# A nanobody against the endoribonuclease YoeB

Our target is the endoribonuclease YoeB from Selenomonas.

Target sequence: MKVDNIVFTPESKSDLEYWRSIQAWKTMDRIKALIQDTVQNGYGGIGKPEPLKEKRFQGSWSKRINKEHRLIFRIRNNTLEIVSCRTHYGR

Starting nanobody, numbered sequentially along the chain: QVQLVETGGGLVQPGGSLRLSCTASGFFFISIKETWYRQAPGKQRELVAVIRYSGGSTNYTDSVRGRFTISRDNTKNMVYLQMNSLKPEDTAVYYCNVNPGGSWGQGTQVTVSS

Here is the predicted structure of the unmutated complex.
Amino acid sequence: MKVDNIVFTPESKSDLEYWRSIQAWKTMDRIKALIQDTVQNGYGGIGKPEPLKEKRFQGSWSKRINKEHRLIFRIRNNTLEIVSCRTHYGR
Amino acid sequence: QVQLVETGGGLVQPGGSLRLSCTASGFFFISIKETWYRQAPGKQRELVAVIRYSGGSTNYTDSVRGRFTISRDNTKNMVYLQMNSLKPEDTAVYYCNVNPGGSWGQGTQVTVSS
Repeated sequence: MKVDNIVFTPESKSDLEYWRSIQAWKTMDRIKALIQDTVQNGYGGIGKPEPLKEKRFQGSWSKRINKEHRLIFRIRNNTLEIVSCRTHYGR
Repeated sequence: QVQLVETGGGLVQPGGSLRLSCTASGFFFISIKETWYRQAPGKQRELVAVIRYSGGSTNYTDSVRGRFTISRDNTKNMVYLQMNSLKPEDTAVYYCNVNPGGSWGQGTQVTVSS
């Protein structure tokens, strides 16, 4: 399925602002690379893509940002939705 | 959060050429689709050209096909519109837009007149 749009959820926007606020430039560069790779390769490609099992993540996959954090995303209707880009324990 | 600035417009004679530039900036900029639109006085804004990151495909409205070329320089985050064989009917304000996060800039005026 071809990606023709990208949207960011409110959570993912907050995650990016967090990374900016602590000047995590390498983390933001990695997130950007994962998103660009996902536009080309969908659920394949870099970042050890894995489907998420939990019902609240229905249809979502993760790609690894680093040891601690994951990019959570899904693709529907030619749109790549970025759900989260910082792991939030207790969710 | 993405700022867009269009430049390169001007006054040119029929048959002439112009190269428009679109510069995008922001703290977290990604683009997968860039579009040029134009709006002539009294008319609706119309699509001119599209370029997509995935597959690098381009598309053009019929009235400019073969005369206009959209291109991208990924190292500079710039999008260009090369306009050749310009006609009076190409006179308009030209706008770029980007996906995701793009907003409209002020545009750049292109005037084709003898």

Every structure and binding outcome here comes from computation, and none has been measured.

## CDR1, CDR3 and the target's N-terminal strand

We begin with I32Y+P100L, and predicted affinity falls relative to the starting design. The binder's I32 rests against target D4, N5, I6 and V39, and its P100 against target I6 and F8. The variant has no reliable pose, so its contacts are unknown, but the bulkier tyrosine may crowd the strand.

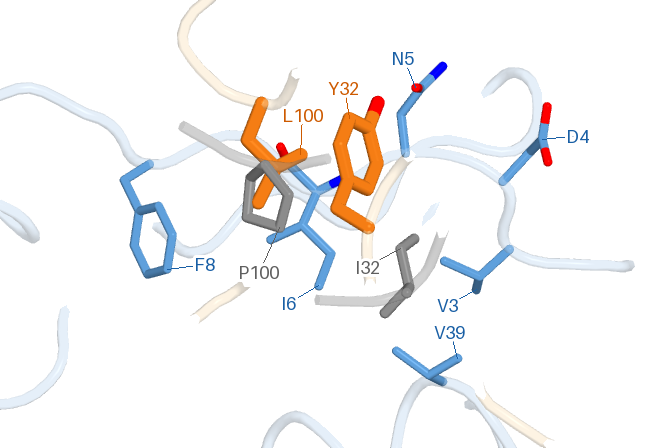
I32Y+P100L on the earlier pose near target N5, I6 and F8, with old side chains gray, new ones orange and target residues blue. Throughout, dashed lines are the polar contacts of just the one model drawn; the text follows the consensus of the predictions, so the two can differ.

With F28G+F29M+P100L, the binder's hold is expected to loosen sharply, and the model cannot place it with confidence. Binder F29 only grazes target K32, but binder F28 nestles among target F8, L16, M28, I31 and K32. Glycine would leave that greasy patch uncovered, a plausible cause, though P100 is lost here too.

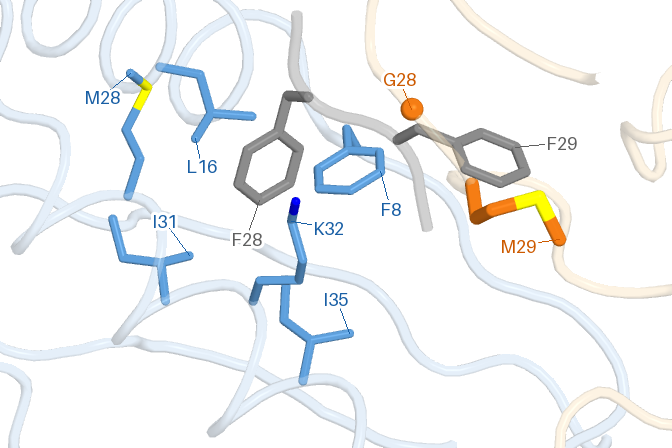
F28G+F29M on the earlier pose, facing target F8, L16, M28, I31 and K32.

After F27H+F28Y+I30T, computed affinity is reduced, again without a settled pose. Binder F27 lies against target R20 and M28, and binder I30 against target K32 and I35. Each substitution adds polarity, and burying polar groups without hydrogen-bond partners is usually costly.

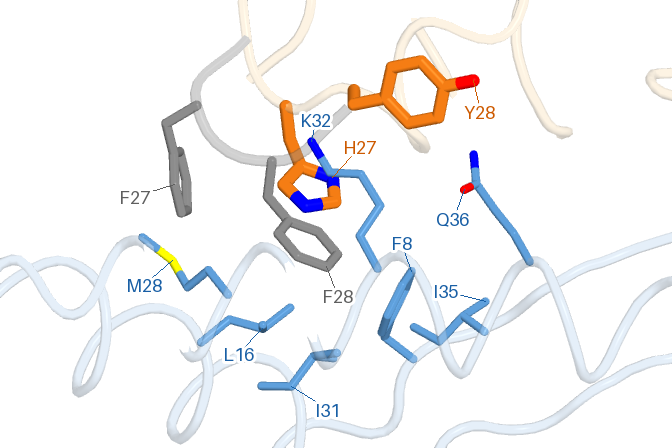
F28Y+F27H on the earlier pose, near target L16, M28 and I31.

F28L+I30V+Y53W yields a binder predicted to grip less firmly, and its placement is uncertain. The CDR1 side chains stay hydrophobic but shrink, while tryptophan enlarges the CDR2 residue that touches target Q40. Perhaps shape matters here as well as greasiness.

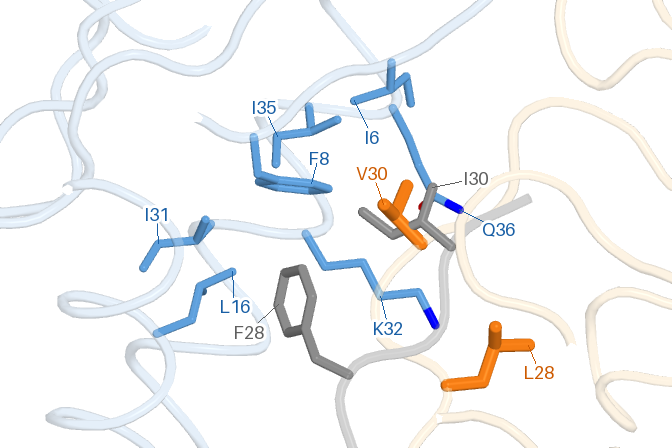
I30V+F28L beside target F8, L16, K32 and I35.

For I32L+P100D, predicted affinity rises greatly. Binder L32 keeps target N5 and V39 but lets go of D4 and I6, and D100 has no lasting contact where proline touched I6 and F8. Meanwhile, binder S54 now meets target V3 and hydrogen-bonds to its backbone. The binder may be settling into a better seat, though we cannot say which substitution is responsible. We carry both forward as the best design so far.

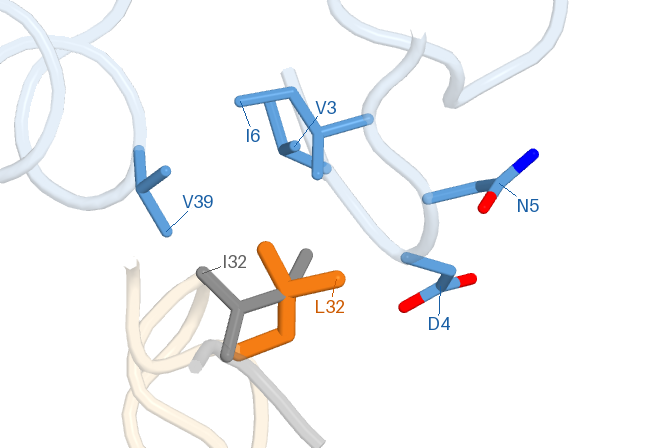
I32L beside target V3, D4, N5, I6 and V39.

## CDR1 and CDR2 along the target's helices

With L32G+S54L, the modelled hold becomes much looser, and no dependable pose emerges. Glycine removes the side chain that meets target N5 and V39. Binder S54 sits against target K2, V3 and V39, hydrogen-bonding to the backbones of V3 and V39, and leucine has no hydroxyl to offer there.

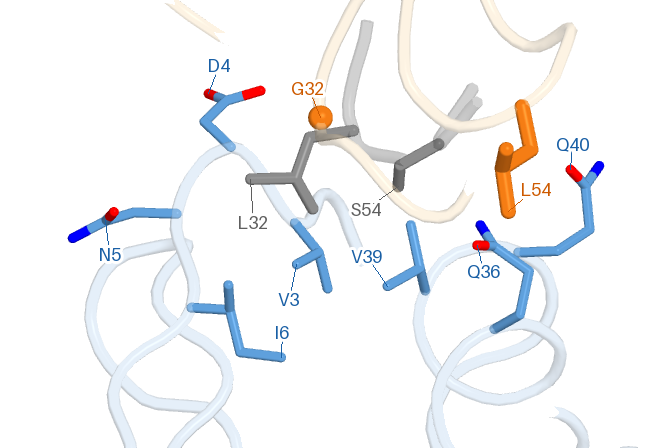
S54L+L32G on the earlier pose, near target V3, N5 and V39.

Predicted affinity after F27T+I30L+S31Y is greatly reduced, with the pose unresolved. Binder F27 now covers target R20, W25 and M28, probably too broad a surface for threonine. Leucine reshapes the side chain facing target I6, K32 and I35, and tyrosine adds bulk where the backbone of binder S31 hydrogen-bonds to target Q36.

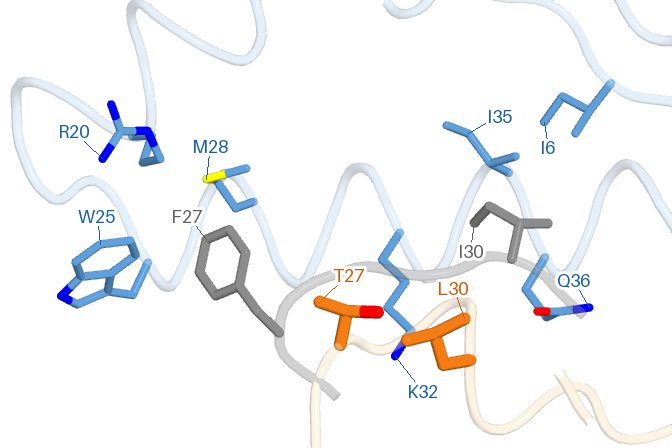
I30L+F27T on the earlier pose, near target R20, W25, M28 and I35.

F28I+F29L+Y53P gives a far weaker computed grip and no trustworthy pose. Three aromatic rings go at once: binder F28 against target L16, I31 and K32, F29 brushing target K32 and Q36, and Y53 against target Q36 and V39. Proline may also distort CDR2.

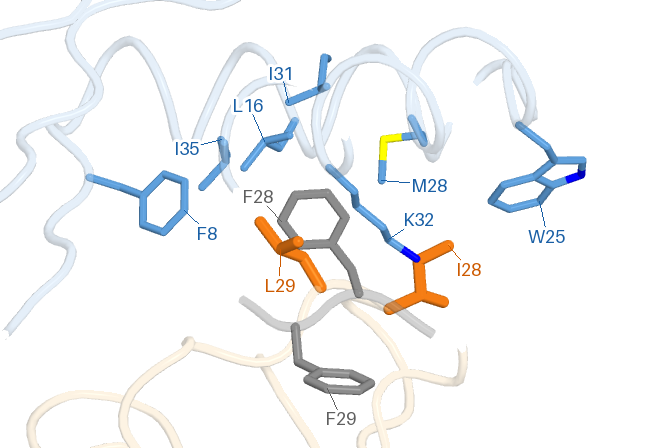
F28I+F29L near target L16, I31 and K32.

For S31E+L32Y, expected affinity falls steeply, and the model finds no convincing placement. Glutamate brings a charge next to the backbone bond with target Q36, while tyrosine replaces the leucine on target N5 and V39. Both designs with tyrosine at binder position 32 have now lost ground, which suggests limited room, although neither tests it alone.

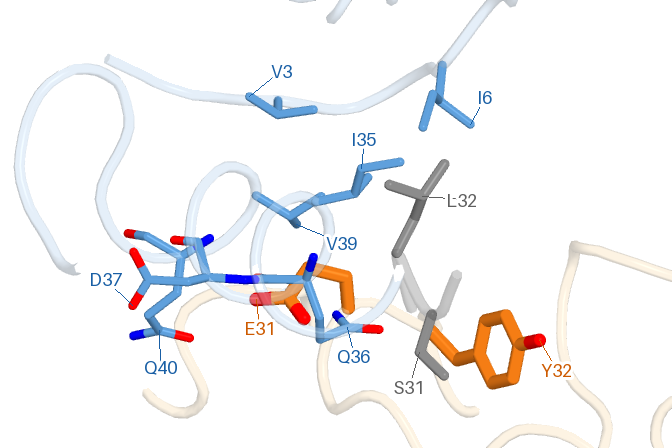
L32Y+S31E on the earlier pose, near target Q36, D37 and V39.

When F28Y+S31I is present, the hold is predicted to slacken greatly, leaving the pose in doubt. Tyrosine adds just a hydroxyl to binder F28, but it could end up unpaired beside target L16 and I31. The branched isoleucine might also disturb the binder's backbone bond to target Q36.

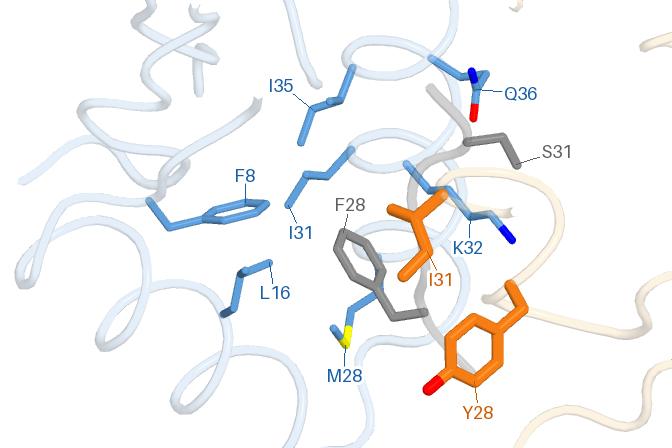
F28Y+S31I on the earlier pose, near target L16, I31 and Q36.

After I30H+Y53H, computed affinity is much reduced, and we have no firm pose to read. Binder I30 faces target I6, K32 and I35, and binder Y53 faces target Q36 and V39. A polar imidazole is probably a poor partner for those isoleucines and that valine.

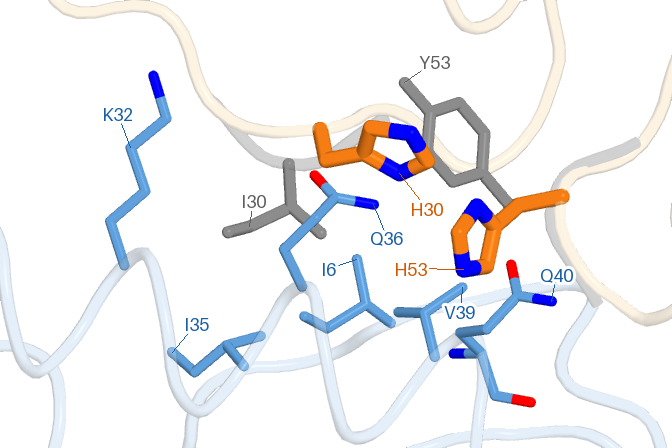
Y53H+I30H on the earlier pose, near target I6, I35, Q36 and V39.

F27L+F28L+S31Y yields a binder modelled to grip far less firmly, without a reliable pose. The leucines preserve hydrophobic character but give up the flat rings lying against target R20, W25 and M28 and against target L16, I31 and K32. That may leave gaps, though the tyrosine beside target Q36 could also be responsible.

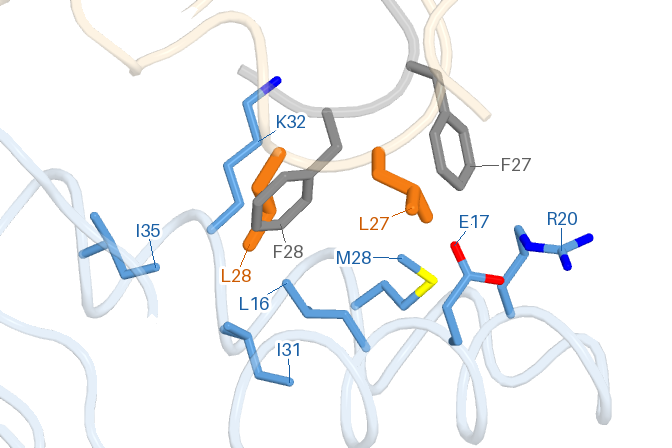
F28L+F27L facing target L16, R20, M28 and I31.

## The CDR2 edge and the hydrophobic centre

For Y53L+G56N, predicted affinity rises. Binder L53 keeps the tyrosine's contacts with target Q36 and V39, and adds Q40, to which its backbone hydrogen-bonds. Binder N56 lightly touches Q40, where glycine had no regular contact.

CDR1 adjusts too: binder F28 reaches target I35, I30 reaches Q36, and L32 reaches I6. In exchange, binder F27 leaves target W25, S31 loses its bond to Q36, and S54 no longer rests against V3. The smaller leucine may let the loops sit more snugly, but the pair shares the credit. This becomes the best design so far.

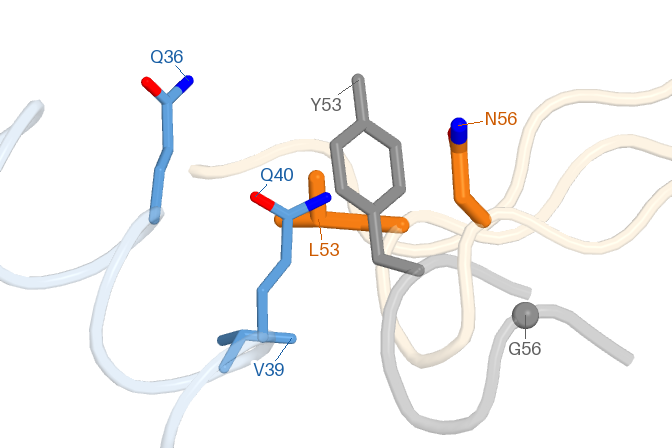
Y53L+G56N beside target Q36, V39 and Q40.

With F27Y+F28V+I30S, the hold is expected to loosen greatly, and the pose becomes uncertain. Tyrosine adds a hydroxyl to the ring lying on target L16, E17, R20 and M28. Valine and serine shrink the two side chains flanking target K32 and I35, probably stripping away much of the hydrophobic contact.

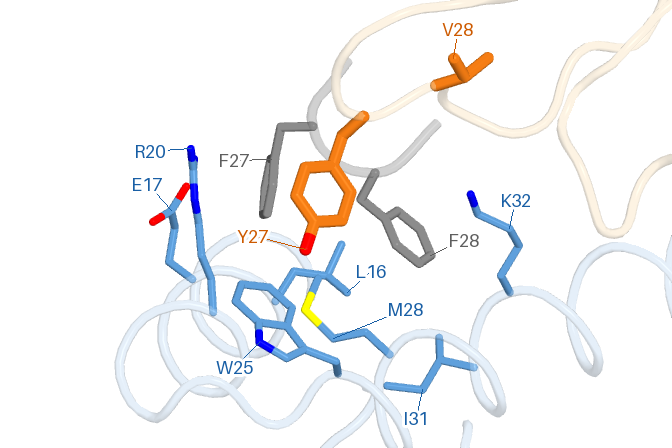
F27Y+F28V on the earlier pose, near target L16, R20, M28 and I31.

Predicted affinity after E34M+S57E+G101S is improved. Binder E57 forms a salt bridge with target K2, where serine had no stable contact. Binder positions 34 and 101 have no steady contact before or after, and binder N74 loses touch with target Q36. The new charge pair is the most visible explanation, but nothing isolates it. All three substitutions join the best design so far.

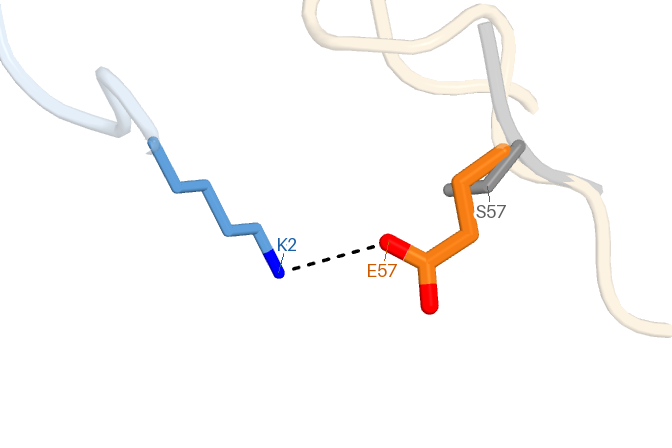
S57E beside target K2.

R52S+L53Y gives a far weaker predicted grip and no secure placement. Restoring tyrosine replaces the leucine fitted against target Q36, V39 and Q40. Yet earlier designs accommodate that tyrosine, so R52S deserves suspicion too. Binder R52, salt-bridged to target D4 at the start, now has no persistent target contact, but might support the loop.

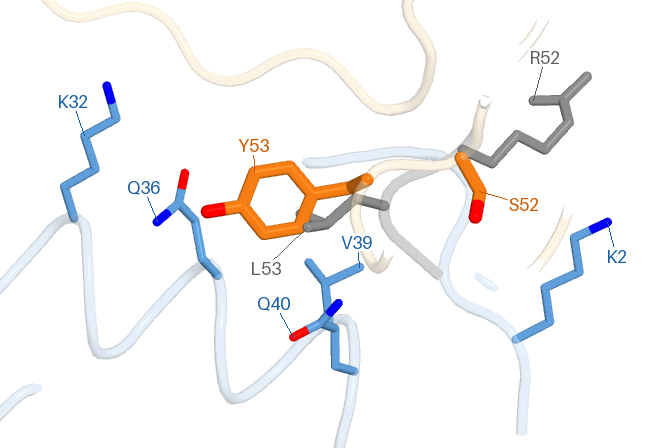
L53Y+R52S on the earlier pose, near target Q36, V39 and Q40.

For F27L+F28W+F29G, computed affinity drops steeply, with no well-defined pose. Tryptophan may overfill the space binder F28 occupies among target F8, L16, M28, I31, K32 and I35. Leucine also removes the ring on target R20 and M28, and glycine, replacing a residue that only skims target K32, could make CDR1 floppier.

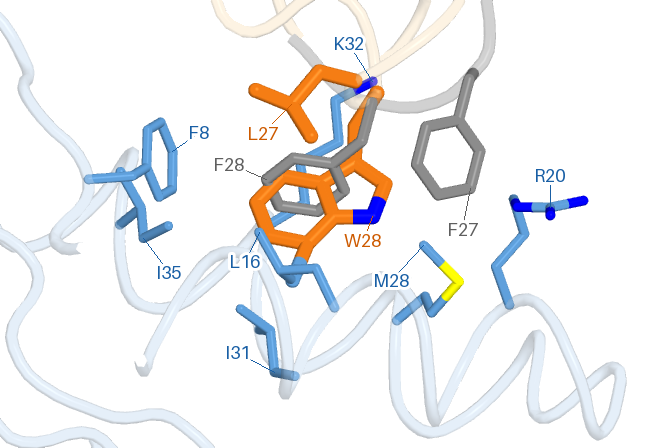
F28W+F27L among target F8, L16, R20, M28 and I35.

With M34E+D100G, the modelled hold loosens greatly. Neither binder position touches the target consistently, before or after. The binder even gains contacts: an F29 backbone bond to target K32, L32 against target D4, and an R52 salt bridge with D4. The contacts do not explain this result; an effect on the nanobody's own shape is one possibility.

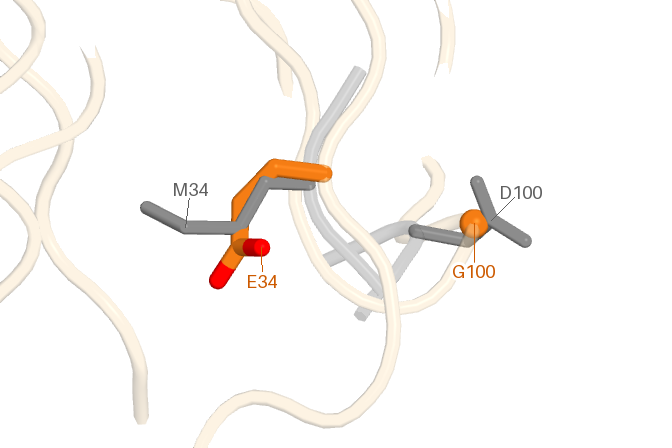
M34E+D100G, with no target residue close enough to be drawn.

After F27E+L32K+L53T, predicted affinity is greatly reduced, and the binder cannot be placed reliably. Glutamate could in principle pair with target R20, but it gives up the ring covering R20 and M28. Lysine brings a charge toward target N5, I6 and V39, and threonine offers less surface to target Q36, V39 and Q40. All three probably erode hydrophobic packing.

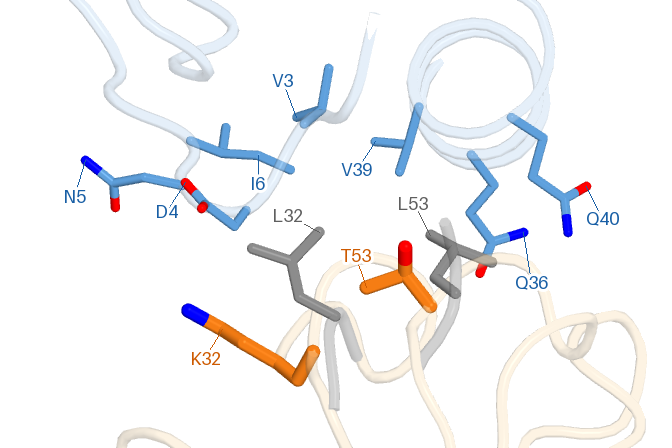
L53T+L32K on the earlier pose, near target N5, I6, V39 and Q40.

## The whole interface

The best design overall carries I32L+E34M+Y53L+G56N+S57E+P100D+G101S. It is predicted to bind far better than the starting nanobody, with a confidently modelled interface.

Final sequence: QVQLVETGGGLVQPGGSLRLSCTASGFFFISLKMTWYRQAPGKQRELVAVIRLSGNETNYTDSVRGRFTISRDNTKNMVYLQMNSLKPEDTAVYYCNVNDSGSWGQGTQVTVSS

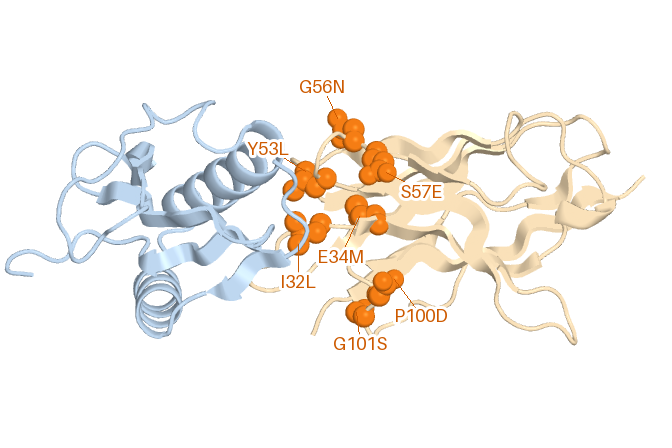
The final complex, with the target pale blue, the binder pale orange and side chains that differ from the start as orange spheres.

So what does this target want? The predictions favor a hydrophobic CDR1. Keep binder F28 among target F8, L16, M28, I31, K32 and I35, with binder F27 against target R20 and M28. Beside them, they favor medium-sized aliphatic side chains: binder I30 on target I6, K32, I35 and Q36, and binder L32 on target N5, I6 and V39.

In CDR2, they favor leucine at 53 against target Q36, V39 and Q40, with its backbone bonded to Q40. Polar partners belong at this edge: binder N56 hydrogen-bonds to target Q40 in the final model, and binder E57 pairs with target K2. Binder M34 and D100 are also worth keeping, despite their lack of steady contact.

The predictions disfavor designs that shrink, enlarge or add polarity to the side chains at binder positions 27, 28 and 30, or that put glycine, tyrosine or lysine at 32. Because every substitution comes in combination with others, these preferences are firmer for groups of residues than for any single position.